# Fitting an antibody to a charged, greasy helical face

The target is an acetyltransferase from an unclassified Geminocystis, possibly just one domain of it. The site is mostly helical, and its chemistry is mixed: oily side chains sit close to acids and bases. A binder has to bury grease against grease without stranding a charge, and where it meets a charge it should offer an opposite charge or a hydrogen bond. The binder is an antibody Fv, which reaches the site mainly through its CDR loops.

No laboratory measurement stands behind this account: the structures, and every gain or loss in binding, are a model's predictions.

Target: MSEVVNKEASKAEIEEIILEMEQYRERLVNDILQMGKKIKLSQKAVDKNITEHPEIAKIDAILEHLRSQ

Starting heavy and light chains: VH: QVQLVQSGAEVKKPGSSVKVSCKASGGYFSALQISWVRQAPGQGLEWMGWIMVVSDTTNYAQKFQGRVIITADESSNTAYMELNSLKSEDTAVYYCAKNSLYDPSSPSGGFIPVITIWGQGTMVTVSS VL: DIVLTQTPLSLPVSLGDQASISCRSSQSLVDSNGNNYLHWYLQKPGQSPKLLIYKASTRYSGVPDRFSGSGSGTDFTLKISRVEAEDLGVYFCSQSYDPYITTFGAGTKLELK

In silico complex, binder last:
């Protein structure tokens, strides 16, 4: 299914991709934290917003796959 | 490293549409953020929009909102930019580009959306 | 919309000269952590642009150390300590302070006198 791209990626390239995705994830988390401060949500509500965020969930699935390599 | 190879030059009439392809090889396509940037002859660079492939999330420059559609096809590792209702001022070279960077000088820092790898460009000429 | 103003638009030089190119932003590009989201590209004739400097001052991989970037907030400078023939072309600054929106300066053409 995944074609030439997966077969050509080196271990070092995969590690760099993981780090890029982690930096993007951190940005999304920070956006949620800033909004939570602005509207004065509890920490539990903020944590729930992070764990239920649809894009963060997709990123975490990609990271799990890449880390299992 | 990822390489981006774009479709060939196009000649279009005003009022028509163009769809430029951008095939990625190397890297991991679902993790890419791909920007589209155009350059009219003798002019500067104009950002059109981007797609985050993992989520199909797009953002477009206000100027192109409503006329541009950026998509990605994970089965073919190809991103697309479609520009509708073409006018003569849309004559330009259109680039796809990888729009993210791991920054080793910021080991747990923020996301750096910077273009690192550019496709070769696709000339689109809009003329009567 | 963040506007980037480059000066000069044309910079005639002799090989071996020091060159200095300015980029001024309509609003601050530094975040609360001190990161400046200002980047520099070179486009040589007939080629796609290439990244030179990111985050105001960090050289991209493979970029010679005669290129340096400086500045913070709204005022940024790219310097070339000794211009070589392969340095000729158009230099663009770019910002990504809003990580979803990219804008470019109009470009500075570095050309021989």
């Amino acid at each position: 299914m995944s074609e030439v791209v997966n077969k050509e990626a080196s271990k070092a390239e995969i590690e760099e991709i993981i780090l890029e995705m982690e930096q993007y994830r951190e940005r999304l988390v920070n956006d949620i934290l800033q909004m939570g401060k602005k509207i004065k949500l509890s920490q539990k509500a903020v944590d729930k917003n992070i764990t239920e965020h649809p894009e963060i969930a997709k990123i975490d699935a990609i990271l799990e796959h890449l880390r299992s390599q | 490293q990822v390489q981006l190879v774009q479709s060939g030059a196009e000649v279009k009439k005003p009022g028509s549409s163009v769809k430029v392809s951008c095939k990625a090889s190397g890297g991991y396509f679902s993790a890419l953020q791909i920007s589209w940037v155009r350059q009219a002859p003798g002019q500067g660079l104009e950002w059109m929009g981007w797609i985050m492939v993992v989520s199909d999330t797009t953002n477009y420059a206000q100027k192109f909102q409503g006329r541009v559609i950026i998509t990605a096809d994970e089965s073919s590792n190809t991103a697309y930019m479609e520009l509708n209702s073409l006018k003569s001022e849309d004559t330009a070279v259109y680039y796809c580009a990888k729009n993210s960077l791991y920054d080793p000088s910021s080991p747990s820092g923020g996301f750096i959306p910077v273009i690192t790898i550019w496709g070769q460009g696709t000339m689109v000429t809009v003329s009567s | 919309d963040i506007v980037l103003t480059q000066t000069p638009l044309s910079l005639p030089v002799s090989l071996g000269d020091q060159a200095s190119i300015s980029c001024r932003s309509s609003q601050s590009l530094v975040d609360s952590n001190g990161n400046n989201y200002l980047h520099w590209y070179l486009q040589k004739p007939g080629q796609s642009p290439k990244l030179l400097i990111y985050k105001a001052s960090t050289r991209y991989s493979g970029v010679p150390d005669r290129f340096s970037g400086s500045g913070s907030g709204t005022d940024f400078t790219l310097k070339i300590s000794r211009v070589e023939a392969e340095d000729l072309g158009v230099y663009f600054c770019s910002q990504s302070y809003d990580p979803y929106i990219t804008t470019f300066g109009a470009g500075t053409k570095l050309e021989l006198k």

Binder residues carry the prefix H: or L:, while residues without a prefix belong to the target. Numbering runs sequentially along each chain. The starting design was the first working design, and each candidate was compared with the working design of its moment.

## The CDR-H3 tip, beside E16 and E20

The first candidate carried H:Y102→R. H:Y102 sat in CDR-H3 and packed on E16, L19, E20 and Q23, a patch with two acids. With arginine there, the modelled interaction got stronger, and the mutation was carried forward. H:R102 kept its packing on L19, E20 and Q23 and formed a salt bridge with E16. A likely reason is that a positive side chain suits this acidic patch better than a neutral ring.

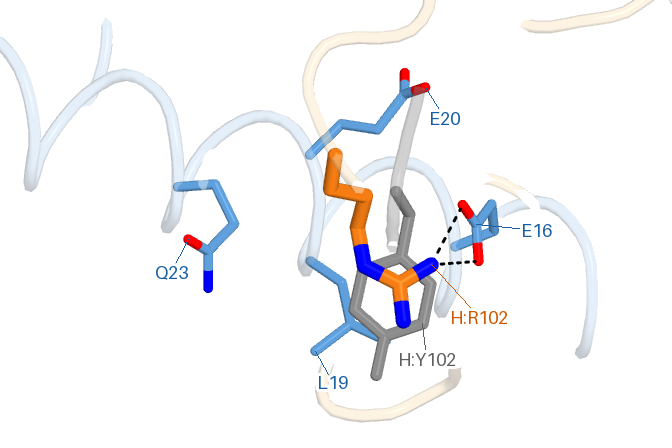
Close-up of H:Y102→R, with the old side chain in gray, the new one in orange and the target's E16, L19, E20 and Q23 in blue. Throughout, dashed lines are the polar contacts of just the one model drawn; the text follows the consensus of the predictions, so the two can differ.

## CDR-H1 and CDR-H2, over the oily patch and E55

Next came H:Y28→D + H:V54→S + H:T57→S. H:Y28, in CDR-H1, packed on I17, I62, H65 and L66. In CDR-H2, H:V54 packed on K58, I59 and I62, while H:T57 only grazed E55. The modelled interaction got far weaker, and the working design stayed as it was. The model could no longer place this binder with confidence, so no new contacts can be read. Swapping oily surface for an acid and a small polar group probably hurt, but the three mutations cannot be separated.

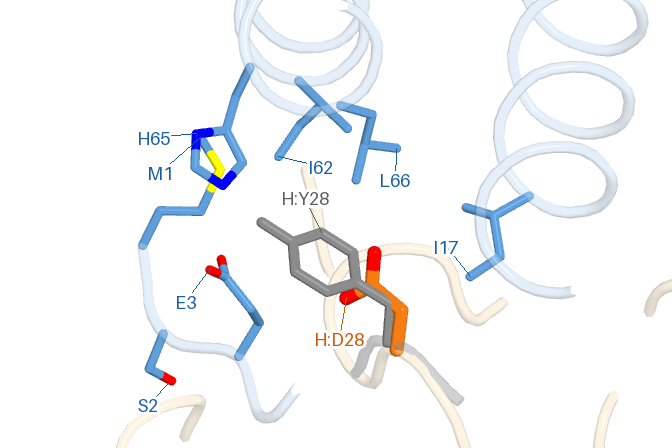
Close-up of H:Y28→D, laid onto the earlier design's pose, with the target's M1, S2, E3, I17, I62, H65 and L66.

The following candidate combined H:V54→F with L:Y37→M. H:V54 still packed on K58, I59 and I62; L:Y37, in CDR-L1, had no steady contact with the target. The modelled interaction got stronger, and both mutations were kept. H:F54 held the valine's contacts and added M21, Y24 and E55, although H:Y28 lost its packing on I62. L:M37 touched nothing steadily either. The larger aromatic surface at H:54 is the likelier source of the gain, though the pair was never split.

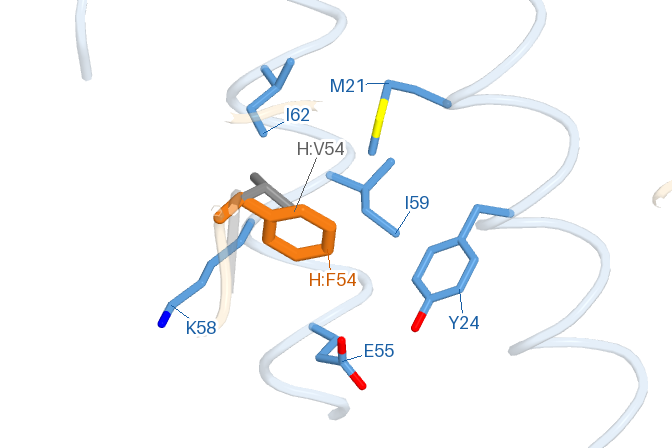
Close-up of H:V54→F, with the target's M21, Y24, E55, K58, I59 and I62.

One position along, H:S55→V was tried alone. H:S55 both hydrogen-bonded to E55 and packed on it. The modelled interaction got far weaker, so the serine stayed. Again the model gave no trustworthy placement from which to read contacts. Valine cannot hydrogen-bond through its side chain, which would leave the acid E55 without that partner.

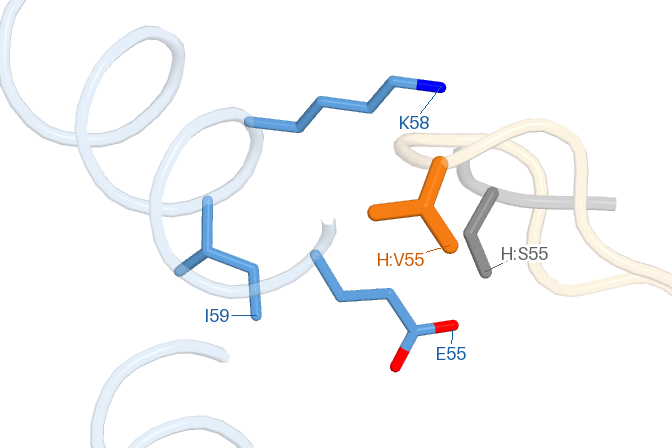
Close-up of H:S55→V, with the target's E55, K58 and I59.

H:T57→R + H:P113→N came next. In the working design H:T57 now hydrogen-bonded to E55, while H:P113, in CDR-H3, made no steady contact. The modelled interaction got stronger, and both mutations joined the working design. H:R57 packed on E55, formed a salt bridge with it and hydrogen-bonded to Y24; H:N113 remained without a steady contact. H:Y28 regained I62 and H65, while H:F54 lost M21 and H:F111 lost Y24 and a backbone hydrogen bond to Q23. The new charge pairing with E55 is the most plausible benefit, but the two mutations were tested only together.

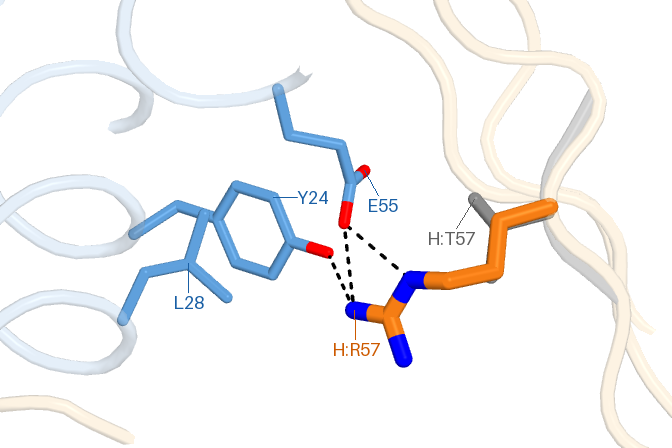
Close-up of H:T57→R, with the target's Y24, L28 and E55.

## Where CDR-H3 and CDR-L3 meet R27 and D31

A candidate spread over three loops carried H:G27→L + H:S100→R + L:Y100→T. H:G27 grazed I17, H:S100 grazed E20, and L:Y100, in CDR-L3, hydrogen-bonded to D31. The modelled interaction got weaker, and none of the three was kept. H:L27 merely brushed N6. H:R100 gained a salt bridge with E16, but L:T100 lost the bond to D31 and only grazed R27. That lost bond may have cost more than the new salt bridge returned, though the blame cannot be assigned.

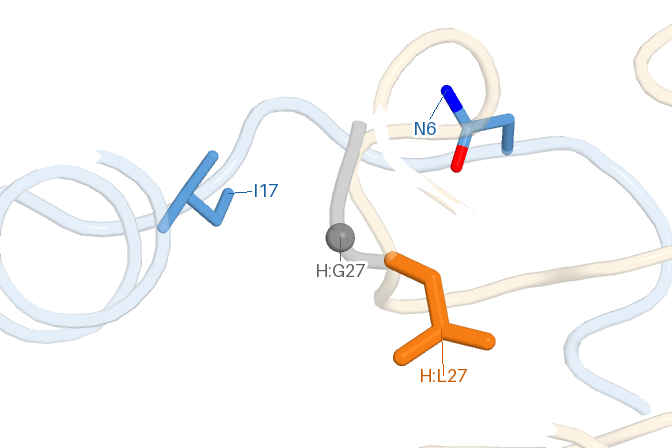
Close-up of H:G27→L, with the target's N6 and I17.

Then came H:V114→L + L:S96→T + L:P99→D. Only L:P99 had a steady contact, packing on R27. The modelled interaction was about as strong as before, and the working design did not change. L:D99 still packed on R27 and added a salt bridge to it, while H:L114 and L:T96 touched nothing steadily. An acid facing R27 is sensible chemistry, yet here it brought no visible net gain; the contacts do not show why.

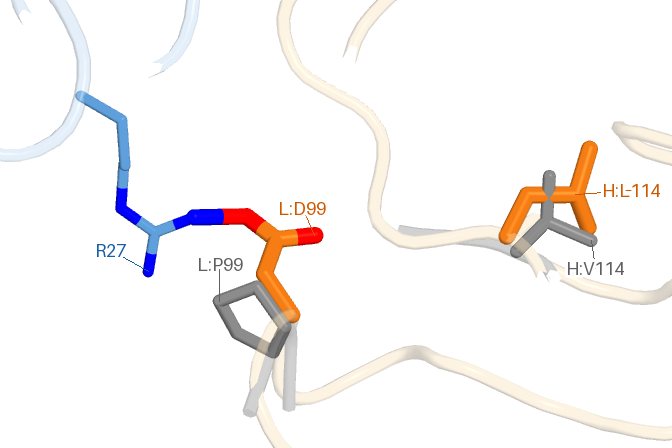
Close-up of L:P99→D and H:V114→L, with the target's R27.

H:L32→Q + H:F111→W + L:S96→T followed. H:F111 packed on Q23 and R27; H:L32, in CDR-H1, and L:S96 had no steady contact. The modelled interaction got stronger, and all three mutations were carried forward. H:W111 packed on Y24 and R27, and L:Y100 now packed on R27 and D31. H:F54 regained M21, while H:Y28 lost H65. The broader tryptophan ring probably suits Y24 and R27, but the silent pair, H:Q32 and L:T96, cannot be ruled out as contributors.

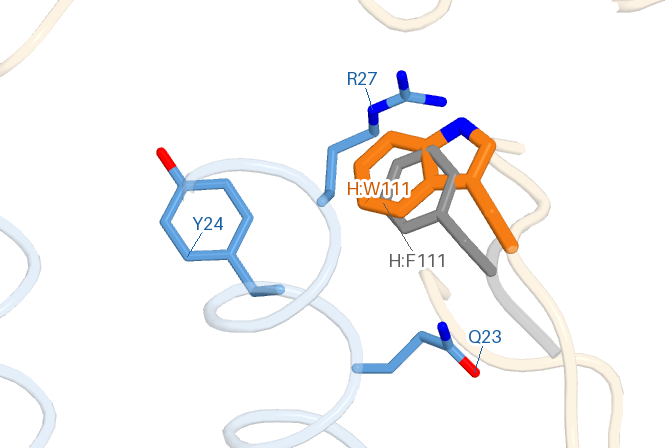
Close-up of H:F111→W, with the target's Q23, Y24 and R27.

## CDR-H1, back at the oily patch

H:Y28→F removed only a hydroxyl. H:Y28 was packing on I17 and L66. The modelled interaction came out about the same, so the tyrosine stayed. H:F28 packed on I17 and L66, and also on M1, V5 and I62. The ring, rather than its hydroxyl, seems to be what matters here.

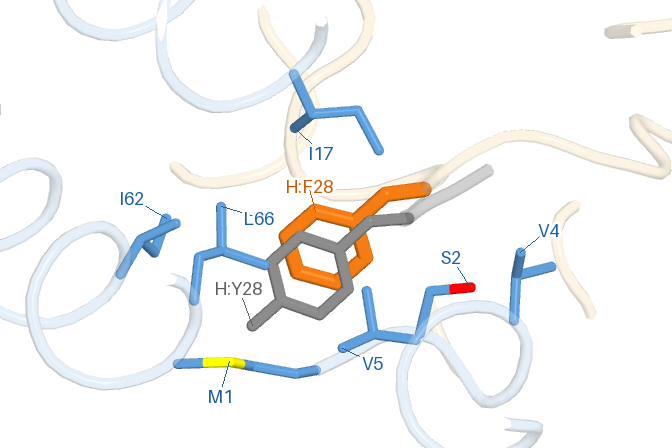
Close-up of H:Y28→F, with the target's M1, S2, V4, V5, I17, I62 and L66.

## Around Y24 and Q23, on the CDR-H3 loop

The next candidate paired H:M52→V, in CDR-H2, with H:L101→K, in CDR-H3. H:M52 packed on Y24; H:L101 packed on E20 and Y24 and made a backbone hydrogen bond to E20. The modelled interaction got far weaker, and neither mutation was kept. H:V52 only grazed Y24 and E55, whereas H:K101 kept every contact of the leucine. Valine's smaller surface against Y24 may be part of the loss, but the lysine's share is unknown.

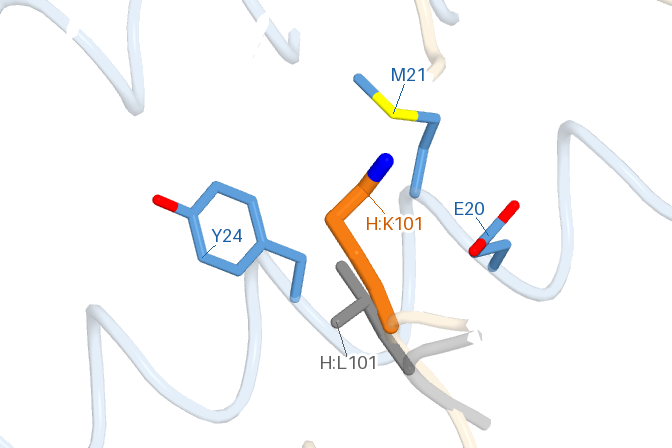
Close-up of H:L101→K, with the target's E20, M21 and Y24.

H:L101→I + H:G110→Q tested the same loop again. H:L101 had the contacts just described, and H:G110 made a backbone hydrogen bond to Q23. The modelled interaction once more got far weaker, and the working design stood. H:I101 kept its backbone bond but packed on Q23 and Y24 instead of E20 and Y24. H:Q110 lost its bond and only grazed Q23. Also gone were the H:K98 salt bridge with E20 and the H:R57 hydrogen bond to Y24. Losing several polar contacts together fits the result, without showing which mutation was responsible.

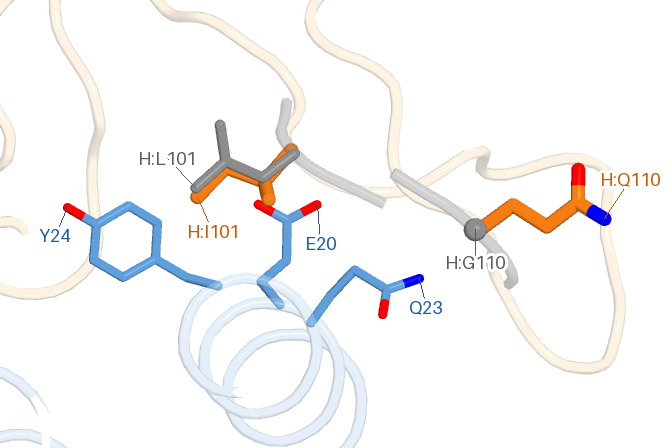
Close-up of H:L101→I and H:G110→Q, with the target's E20, Q23 and Y24.

H:G109→Y stood alone. H:G109 only grazed Q23. The modelled interaction got weaker, and the glycine was retained. H:Y109 also just grazed Q23, even though H:R102 regained its salt bridge with E16 and H:W111 added packing on Q23. The contacts do not explain the loss.

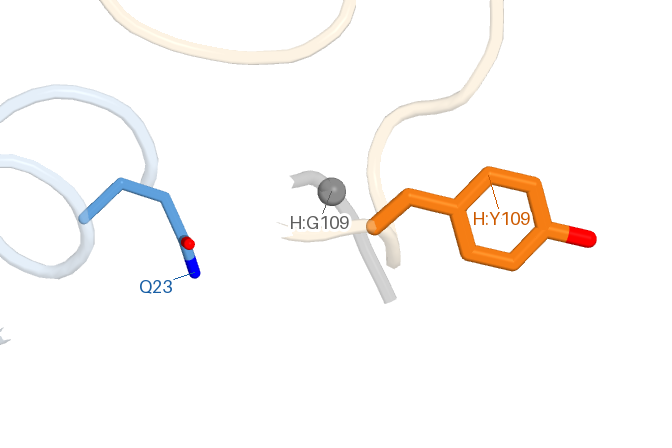
Close-up of H:G109→Y, with the target's Q23.

H:W111→E + L:Y100→H changed both loops beside R27. H:W111 packed on Y24 and R27; L:Y100 packed on R27 and D31 and hydrogen-bonded to D31. The modelled interaction got weaker, and both original residues stayed. H:E111 formed a salt bridge with R27 but gave up Y24. L:H100 kept its bond to D31 and its packing on R27, but not its packing on D31. The H:K98 salt bridge with E20 disappeared too. The lost aromatic surface may outweigh the new charge pair, though the mutations were not separated.

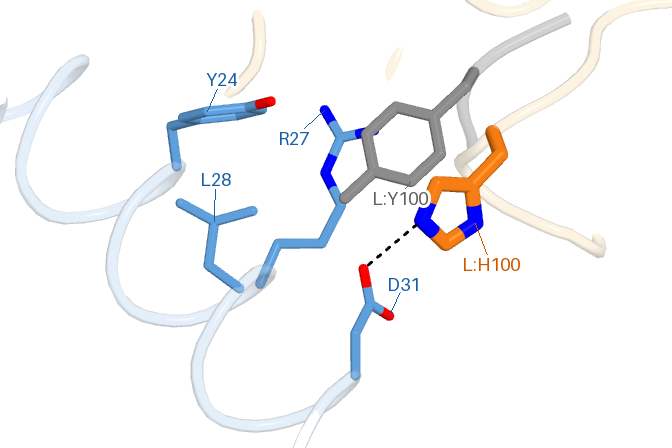
Close-up of L:Y100→H, with the target's Y24, R27, L28 and D31.

## E55 and the CDR-H3 tip once more

H:S55→Q offered a longer polar side chain in place of the serine that bonded to E55 and packed on it. The modelled interaction got far weaker, and the serine remained. H:Q55 still packed on E55 but made no hydrogen bond, and neighboring H:F54 lost M21, Y24 and E55. The extra size may have disturbed a snug fit.

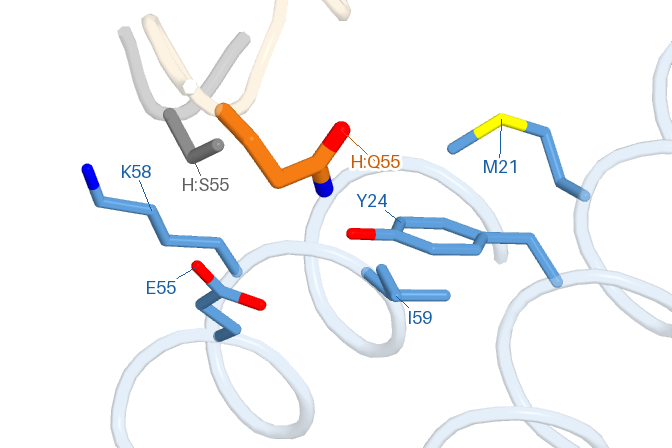
Close-up of H:S55→Q, with the target's M21, Y24, E55, K58 and I59.

H:R102→G stripped the side chain from the arginine that packed on L19, E20 and Q23. The modelled interaction got far weaker, and the arginine was kept. H:G102 only grazed E20 and Q23. New hydrogen bonds to E20 and Q23 appeared nearby, but H:K98 lost its salt bridge with E20, and H:L101 and H:G110 lost their backbone bonds. Glycine has neither the bulk nor the charge to replace arginine here.

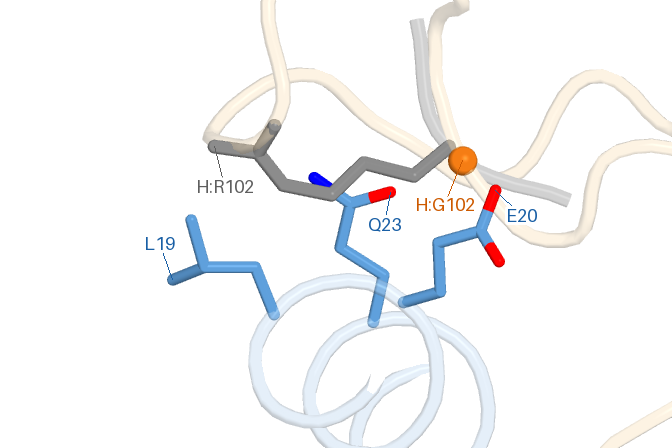
Close-up of H:R102→G, with the target's L19, E20 and Q23.

## The design that came through

The best design overall was the one that emerged from H:L32→Q + H:F111→W + L:S96→T, with the earlier gains beneath it. Its modelled interaction was far stronger than the starting design's.

Final heavy and light chains: VH: QVQLVQSGAEVKKPGSSVKVSCKASGGYFSAQQISWVRQAPGQGLEWMGWIMVFSDRTNYAQKFQGRVIITADESSNTAYMELNSLKSEDTAVYYCAKNSLRDPSSPSGGWINVITIWGQGTMVTVSS VL: DIVLTQTPLSLPVSLGDQASISCRSSQSLVDSNGNNMLHWYLQKPGQSPKLLIYKASTRYSGVPDRFSGSGSGTDFTLKISRVEAEDLGVYFCSQTYDPYITTFGAGTKLELK

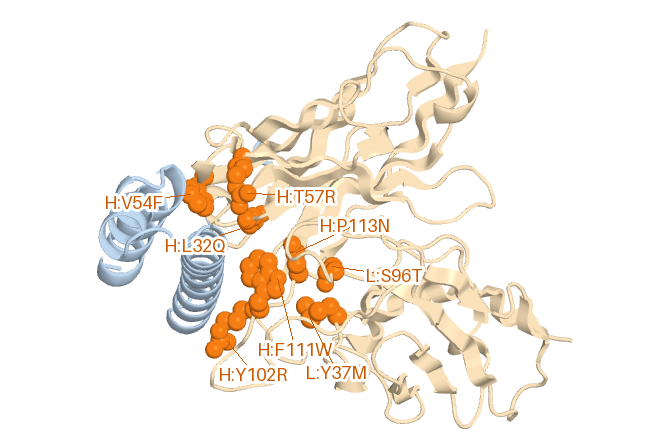
The whole final complex, with the target in pale blue, the binder in pale orange and the side chains that differ from the start as orange spheres.

## What this target wants from a binder

The predictions favor aromatic surface over the oily patch: a ring at H:28, with or without its hydroxyl, and probably phenylalanine at H:54. Beside it, E55 calls for serine at H:55, since both valine and glutamine were costly, and probably for arginine at H:57.

At the CDR-H3 tip, arginine at H:102 is well supported: it beat tyrosine, and glycine was much worse. Its salt bridge with E16 came and went, so its packing on L19, E20 and Q23 deserves equal attention. Glycine is preferred at H:109. Leucine at H:101, glycine at H:110 and methionine at H:52 are safer left alone, although their replacements were tested only in combinations.

Around R27, tryptophan at H:111 and tyrosine at L:100 look favorable, again with the doubt that comes from combined mutations. An added acid is no sure improvement there: aspartate at L:99 came in a candidate that merely broke even, and glutamate at H:111 in one that lost ground. What the predictions warn against most is giving up a fitted contact for a new charge elsewhere.